The target is a DUF86 domain-containing protein from Alphaproteobacteria. Its binding site spans helices and connecting loops, with charged side chains lying near an exposed proline and a hydrophobic patch.

Target sequence: MADVRDTLDDLALLIARAEHSVTNRTFDELVANDEAYDALTYRLAMIGETCKKSPDEIKARHPHVPWREMATFRNFASHDYFGVDANLVWQAARSLGPVKAIMLEEIARME

Starting antibody Fv: VH: EVQLVESGGGLVQPGGSLRLSCAASGFTFSSYVMSWVRQAPGKGLEWVSLISSNGTTYYADSVKGRFIISRDNSKNTLYLQMNSLRAEDTAVYYCARDDQDTDLDVWGQGTTVTVSS VL: DIQLTQSPSFLSASVGDRVTITCRASQGSFGALAWYQQKPGKAPKLLIYGAIDLASGVPSRFSGSGSGTEFKLTISSLQPEDFATYYCQQYNPPTPLTFGQGTRLEIK

Predicted starting complex, target first:
């Protein structure tokens, strides 16, 4: 129970941080700032790892969430610039709001 | 062992109805998304419908409004009510466990539905 | 809507050959692609999930690769039991599940 709550809290926080990485910034501005880009890729990778820890029963309540795709975000942790498409990194960060809302809903169910 | 067993297939005339069942065993059924996937003779796989663990339903456009997916978690059973059947619905219908991490990881052996005059 | 197109649609090869089947998505994705094997008269069996991860009990001669719009299934040394039809599949809301049209692999 505590591990589940901590996992959901971590996921919601990581999503908020990833969203912040792309707030008030263009795609070109993100890619030109290697520290911001690396921070975003790390946050996405941790989102992927944290999704894998989420209980199956929560995932099964929300099959419209791209759990499978989010689990592959761990690949963004590699610094192989030839293997990571920056456009996909940008799009992933900008699409997480609905997932964050679901995580907050699941946290509220536990209170 | 994890098993899914479909039943209820048969021959039906166009416009008719048929109800498929899928009995699950060897896992916590209530914790999984479940899907129906069909395969027309000599053709590829086509997703039909899924139902979340808490009853939210999704349908392919080809069956929306005609098919109703449901589940009874107390009986570990998935259902597909098929109404207004058409010749194009002729297929083997598979029940599949839809794992949100590993995709369709358990399949039944299928039940055959034939829609023919 | 993501469409999945497999190539080739049909492949004939000898035992011991290395074979590769390609799946192309109409839109880029994060690599959450699955591969299934189906033998005649049998249900499909999951081989690969997440583009690269082997499902339980799948021989190591099977491997998956790719990202974005192009994904590949490779069999490093074809065995007689690998005669089957292979399907790729992707989950992409709001269209929950999409399958490729299939690749039929015949053993010479």

Antibody residues carry the prefix H: or L: for the heavy or light chain and are numbered sequentially along each chain. Target residues have no prefix. All structures and binding effects described here are predicted by computation, not measured.

In the starting design, the heavy chain meets the stretch from Lys59 to Arg68, while L:Phe30 rests against Phe73, Phe76, Leu88 and Ala92. This design is the first baseline, and a variant replaces the baseline only by improving on it.

## Round 1: H:Asp101 and L:Ala32

Glutamate in place of H:Asp101, with phenylalanine in place of L:Ala32, is predicted to be severely damaging. In the baseline, the aspartate forms a salt bridge with Lys59, and the alanine lies against Arg68 and Glu69. The variant cannot be placed reliably. A phenyl ring may be too large for the methyl group's space, though the longer acid could also contribute.

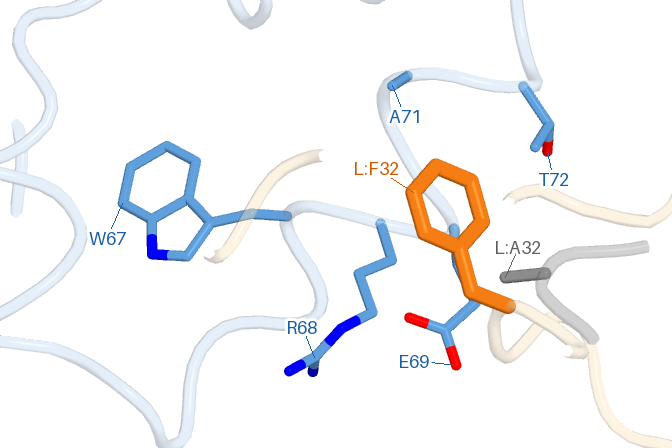
Phenylalanine (orange) in place of L:Ala32 (gray), overlaid on the baseline pose, with target residues including Arg68 and Glu69 in blue. These views use one predicted model apiece and draw its polar contacts as dashes; some don't hold up in repeat predictions, and the text doesn't count them.

## Round 2: H:Leu50 and L:Ser29

Asparagine in place of H:Leu50 and tyrosine in place of L:Ser29 are together computed to be unfavorable. The leucine covers Pro63, whereas the serine only grazes Leu88. The new binding geometry is uncertain, but a polar amide is plausibly a poorer partner for the proline's nonpolar ring.

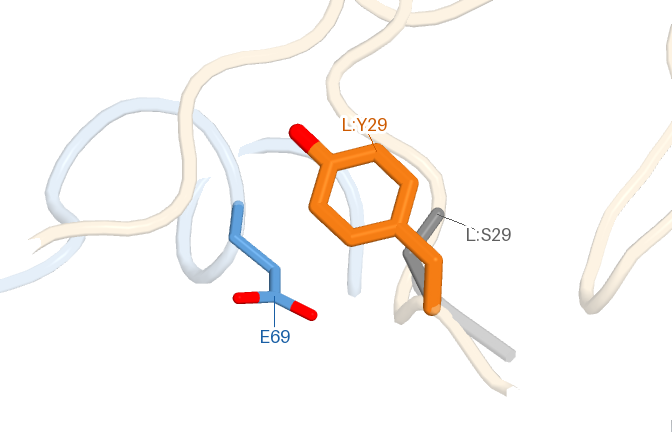
Tyrosine in place of L:Ser29, with target Glu69.

## Round 3: H:Asp98 and L:Phe30

With asparagine in place of H:Asp98 and tyrosine in place of L:Phe30, the design is much less likely to bind, by the model. One substitution removes a charge paired with Arg68. The other adds a hydroxyl to a ring in largely hydrophobic surroundings. Either could be costly, and no dependable structure emerges to distinguish them.

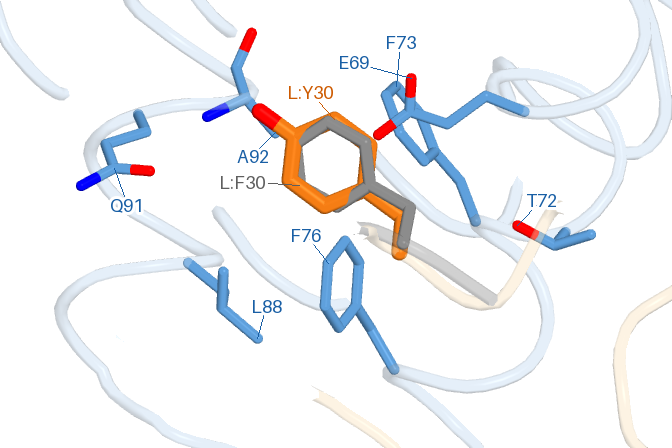
Tyrosine in place of L:Phe30, with target Phe73, Phe76, Leu88 and Ala92.

## Round 4: H:Ser53 and L:Ser29

Methionine in place of H:Ser53, paired with alanine in place of L:Ser29, is computed to be strongly unfavorable. H:Ser53 makes a backbone hydrogen bond with Ala60, and its hydroxyl bonds to the backbone of Ala60 and Arg61. Methionine lacks that hydroxyl, a possible explanation, although the variant's position remains unresolved.

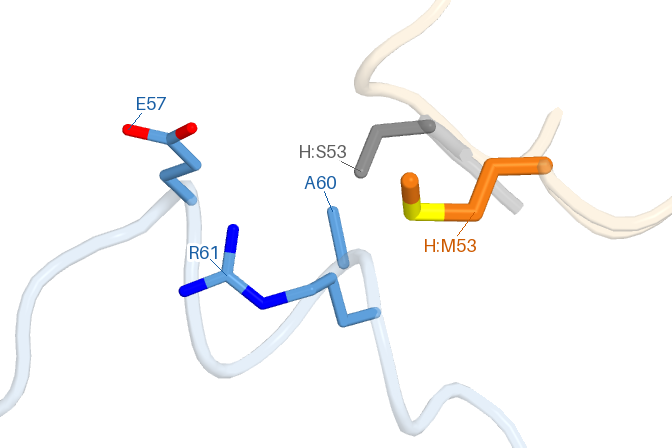
Methionine in place of H:Ser53, with target Glu57, Ala60 and Arg61.

## Round 5: H:Ser53 and L:Phe30

Phenylalanine in place of H:Ser53 and glutamine in place of L:Phe30 are predicted to be damaging. The model settles on no clear complex. Judging from the old contacts, the pair puts a nonpolar ring where a hydroxyl bonds to backbone, and a polar group where a ring covers hydrophobic surface.

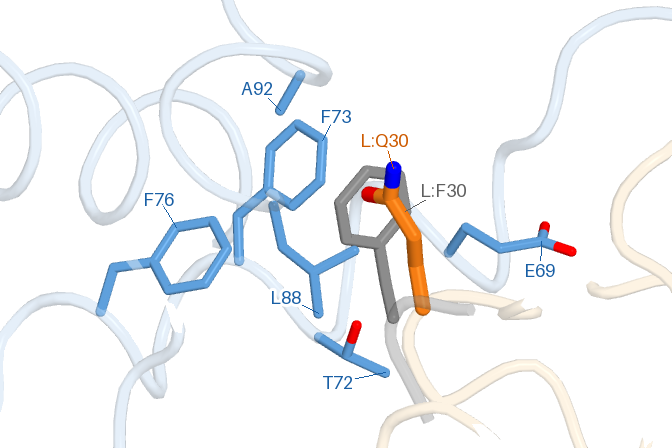
Glutamine in place of L:Phe30, overlaid on the baseline pose beside target Phe73, Phe76 and Leu88.

## Round 6: H:Ser53, H:Gln100 and L:Thr95

Tyrosine in place of H:Ser53, glutamate in place of H:Gln100 and asparagine in place of L:Thr95 make binding far less likely, by the model. The glutamine lies against Lys59, Pro63 and Trp67, while the threonine has no lasting contact. The new contacts are uncertain, but crowding near Ala60 or a partly buried charge near Trp67 could be responsible.

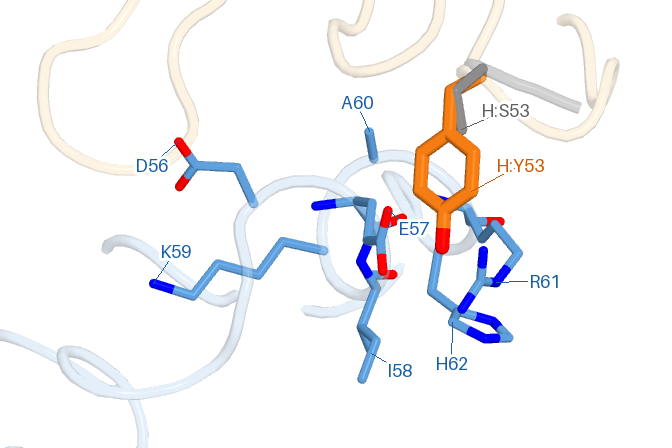
Tyrosine in place of H:Ser53, overlaid on the baseline pose beside target Asp56 through His62.

## Round 7: H:Asp99 and H:Asp101

Asparagine in place of H:Asp99, with serine in place of H:Asp101, is predicted to be advantageous. H:Asn99 keeps the hydrogen bond to Arg68, which uses the antibody's backbone and needs no acidic side chain. H:Ser101 gives up the Lys59 salt bridge but hydrogen bonds to both Lys59 and Asp56, perhaps relieving repulsion from the latter. Neither substitution can be credited alone, and both enter the baseline.

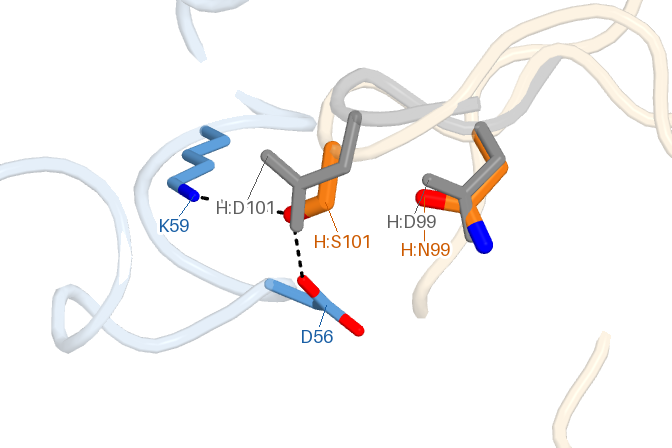
Serine in place of H:Asp101 and asparagine in place of H:Asp99, with target Asp56 and Lys59.

## Round 8: H:Asp103 and L:Gly31

Serine in place of H:Asp103 and lysine in place of L:Gly31 are computed to be unfavorable. A salt bridge to Arg68 dwindles to a glancing contact, and the lysine scarcely reaches Glu69. Hydrogen bonds from L:Phe30 to Thr72 and from L:Tyr91 to Pro63 also disappear. The design appears to surrender one ion pair without gaining another.

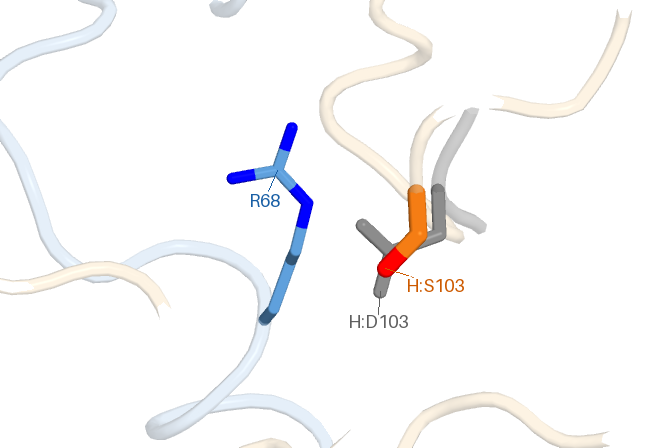
Serine in place of H:Asp103, with target Arg68.

## Round 9: H:Asp98 and H:Asp103

Asparagine in place of both H:Asp98 and H:Asp103 is predicted to be highly damaging. Both aspartates form salt bridges with Arg68, and the variant has no well-defined placement. Because asparagine preserves their approximate shape, the result suggests that negative charge matters here.

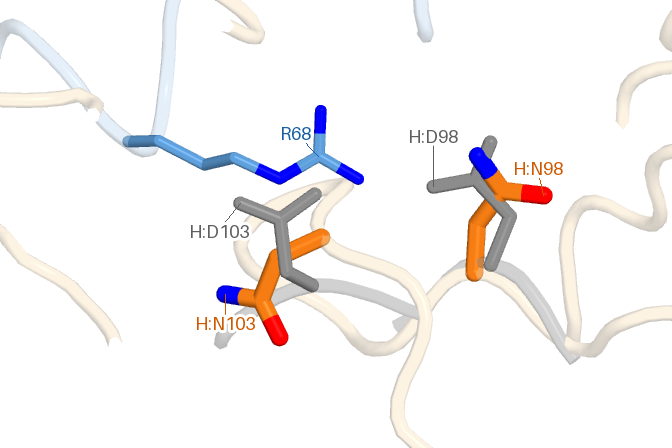
Asparagine in place of H:Asp98 and H:Asp103, overlaid on the baseline pose beside target Arg68.

## Round 10: H:Tyr32, H:Asp103 and L:Tyr91

A variant with valine in place of H:Tyr32, asparagine in place of H:Asp103 and glycine in place of L:Tyr91 is computed to be very unfavorable. H:Tyr32 only brushes Asp56 and Ala60, but the other two supply a salt bridge to Arg68 and a hydrogen bond to the Pro63 backbone. Losing these is a plausible cause, though the predicted complex is too uncertain to confirm it.

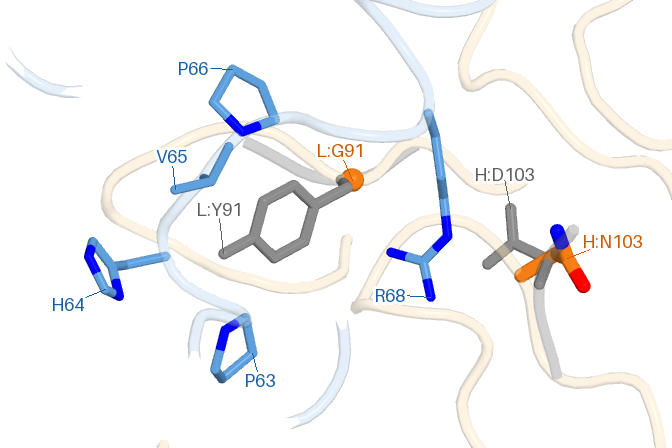
Glycine in place of L:Tyr91 and asparagine in place of H:Asp103, overlaid on the baseline pose near target Pro63, His64 and Arg68.

## Round 11: H:Ser53 and L:Ser29

With isoleucine in place of H:Ser53 and leucine in place of L:Ser29, binding is much less likely, by the model. L:Ser29 is peripheral, whereas H:Ser53 bonds to the Ala60 backbone. No reliable arrangement is found, but a branched hydrocarbon seems ill suited to that close polar contact.

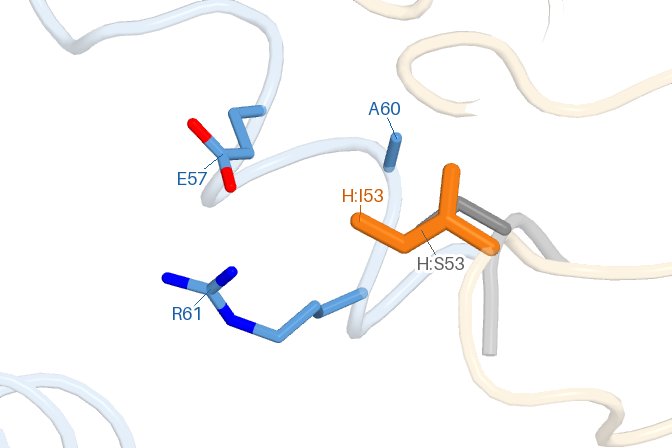
Isoleucine in place of H:Ser53, with target Glu57, Ala60 and Arg61.

## Round 12: H:Ser53 and L:Ala32

Asparagine in place of both H:Ser53 and L:Ala32 is computed to be favorable. H:Asn53 retains the backbone bond with Ala60, and its amide reaches the backbone of Glu57 and Arg61. L:Asn32 rests against Glu69 but leaves Arg68. Elsewhere, L:Asp53 gains a salt bridge with Arg74, and L:Phe30 picks up Val89 while losing its bond to Thr72. Compact polar groups apparently fit both sites, and the pair joins the baseline.

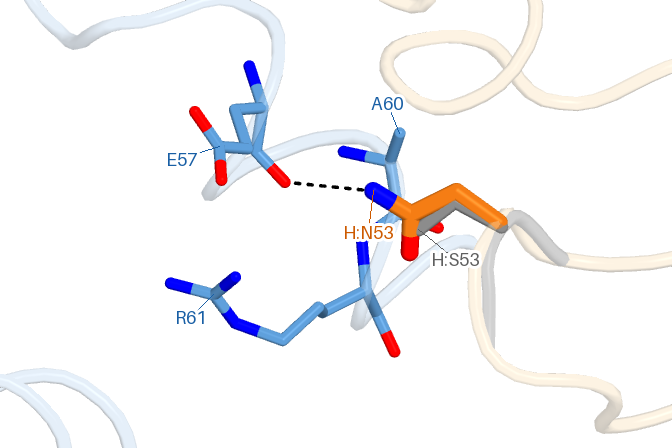
Asparagine in place of H:Ser53, with target Glu57, Ala60 and Arg61.

## Round 13: H:Asn53, H:Ser101 and L:Pro96

Serine in place of H:Asn53, aspartate in place of H:Ser101 and phenylalanine in place of L:Pro96 are predicted to be advantageous. The first two restore starting residues: H:Ser53 bonds only to Ala60, and H:Asp101 regains its Lys59 salt bridge near the like-charged Asp56.

Unlike the proline, which has no consistent contact, L:Phe96 lies against Pro63 and His64, although L:Pro93 loses touch with Pro66. The added ring packing may drive the gain, but it is not tested alone. All three substitutions pass into the baseline.

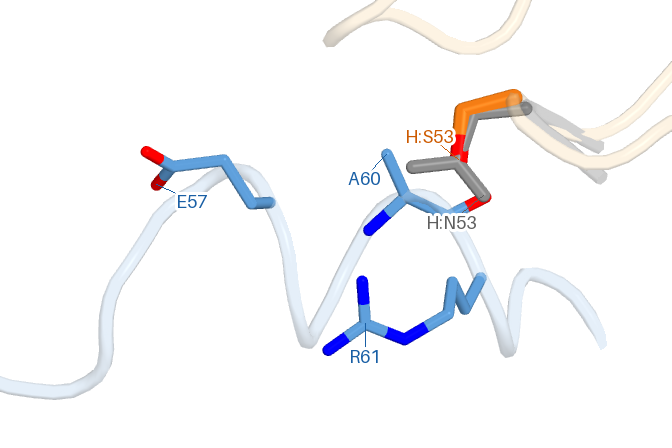
Serine in place of H:Asn53, with target Glu57, Ala60 and Arg61.

## Round 14: H:Ser53, L:Asn32 and L:Ile52

Aspartate in place of H:Ser53, tyrosine in place of L:Asn32 and lysine in place of L:Ile52 are computed to be strongly unfavorable. The old residues contact Ala60, Glu69 and Asn75, respectively, and the new ones cannot be located with confidence. As in round 1, an aromatic ring may crowd the surface around Glu69, though either new charge could also interfere.

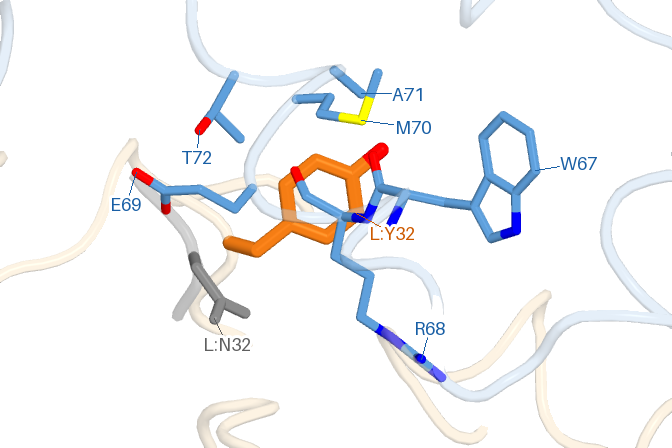
Tyrosine in place of L:Asn32, overlaid on the baseline pose beside target Trp67 through Thr72.

## Round 15: H:Asp101, L:Ser29 and L:Tyr91

Glutamate in place of H:Asp101, asparagine in place of L:Ser29 and serine in place of L:Tyr91 leave the design less likely to bind, by the model. The longer acid loses the Lys59 salt bridge, and L:Asn29 stays peripheral. L:Ser91 bonds to Arg68 instead of the Pro63 backbone, while L:Gly31 loses its bond to Thr72. Gains elsewhere, including a hydrogen bond from H:Tyr58 to His64, apparently do not compensate.

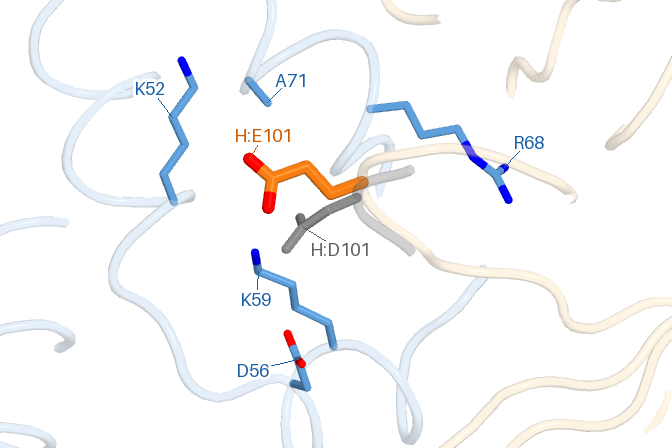
Glutamate in place of H:Asp101, with target Lys52, Asp56, Lys59 and Arg68.

## Round 16: H:Tyr58, L:Phe30 and L:Gly50

Leucine in place of both H:Tyr58 and L:Phe30, with serine in place of L:Gly50, is predicted to be severely damaging. L:Leu30 still meets Phe73, Phe76 and Leu88 but misses Thr72, Val89 and Ala92. L:Ser50 lacks the glycine's backbone bond to Asn75. H:Leu58 shifts from Pro63 to His64, and H:Val33 and H:Gln100 also leave Pro63. Thinner packing on both nonpolar surfaces probably contributes to the decline.

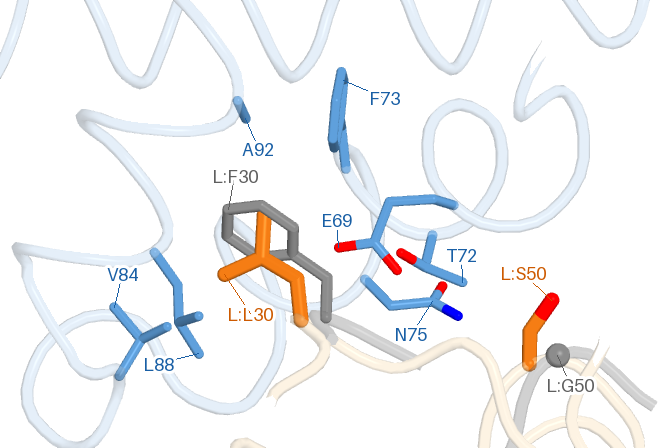
Leucine in place of L:Phe30 and serine in place of L:Gly50, with target Thr72, Phe73, Asn75, Leu88 and Ala92.

## Round 17: H:Asp103 and L:Gly28

Glutamate in place of both H:Asp103 and L:Gly28 is computed to be very unfavorable. The aspartate pairs with Arg68, and the glycine skims Leu88. With no trustworthy structure, the cause stays open: the longer acid may misalign the salt bridge, or the light-chain loop may need glycine's flexibility.

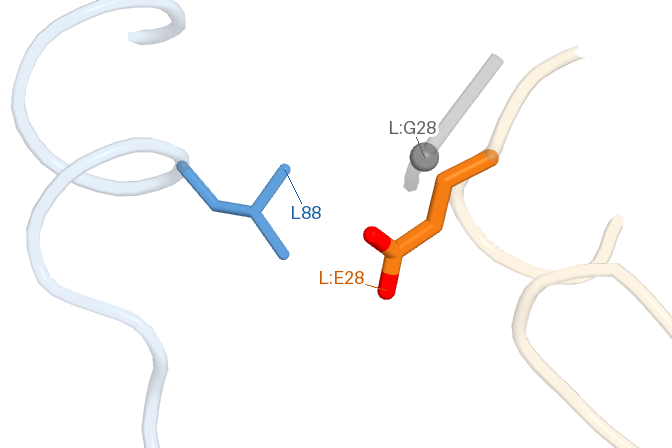
Glutamate in place of L:Gly28, with target Leu88.

## Round 18: H:Ser52, L:Ser29 and L:Phe96

With isoleucine in place of H:Ser52, threonine in place of L:Ser29 and tyrosine in place of L:Phe96, the design is far less likely to bind, by the model. H:Ser52 and L:Phe96 both touch Pro63, so enlarging them may overfill the space around it. The variant's geometry is too uncertain to show this directly.

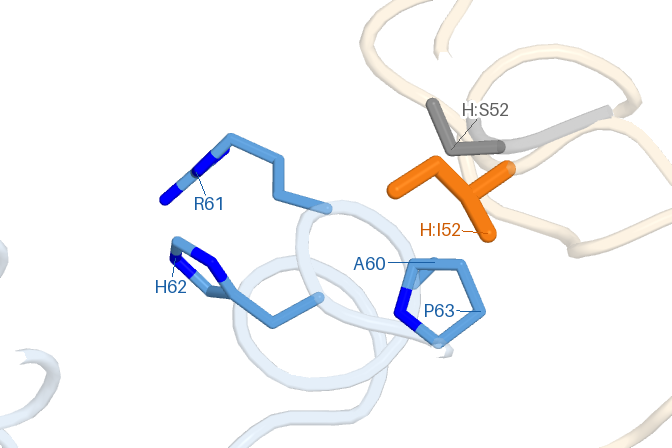
Isoleucine in place of H:Ser52, overlaid on the baseline pose beside target Ala60 through Pro63.

## The resulting design

The best design overall comes from round 13: VH: EVQLVESGGGLVQPGGSLRLSCAASGFTFSSYVMSWVRQAPGKGLEWVSLISSNGTTYYADSVKGRFIISRDNSKNTLYLQMNSLRAEDTAVYYCARDNQDTDLDVWGQGTTVTVSS VL: DIQLTQSPSFLSASVGDRVTITCRASQGSFGNLAWYQQKPGKAPKLLIYGAIDLASGVPSRFSGSGSGTEFKLTISSLQPEDFATYYCQQYNPPTFLTFGQGTRLEIK

It is much more likely to bind than the starting design, by the model, yet differs only by asparagine in place of H:Asp99, asparagine in place of L:Ala32 and phenylalanine in place of L:Pro96.

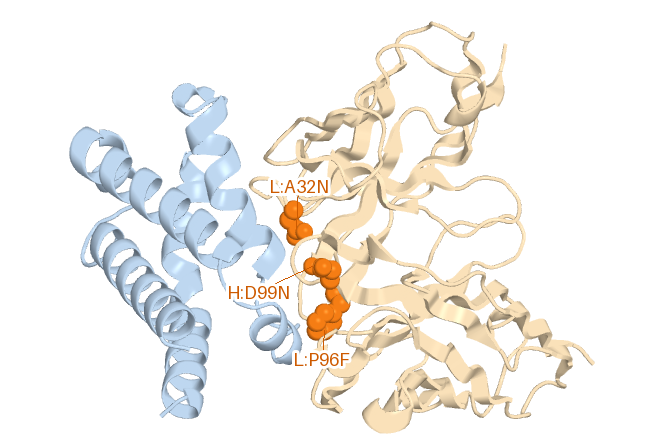
The final complex, with the target in pale blue, the antibody in pale orange and side chains that differ from the start as orange spheres.

Since every round combines substitutions, preferences at single positions remain inferences. The predictions favor short acids at H:Asp98 and H:Asp103 to pair with Arg68, and a phenyl ring at L:Phe30 to span the patch around Phe73, Phe76 and Leu88. They also favor enclosing Pro63 with H:Val33, H:Leu50, H:Tyr58, H:Gln100 and L:Phe96, while L:Tyr91 bonds to its backbone.

At close contacts, the favored designs use compact residues: serine or asparagine at H:53, aspartate or serine at H:101, asparagine at L:32, and glycine at L:31 and L:50. The predictions argue against bulky side chains at H:52, H:53 and L:32, against neutralizing or lengthening the acids that pair with Arg68, and against making L:Phe30 smaller or more polar.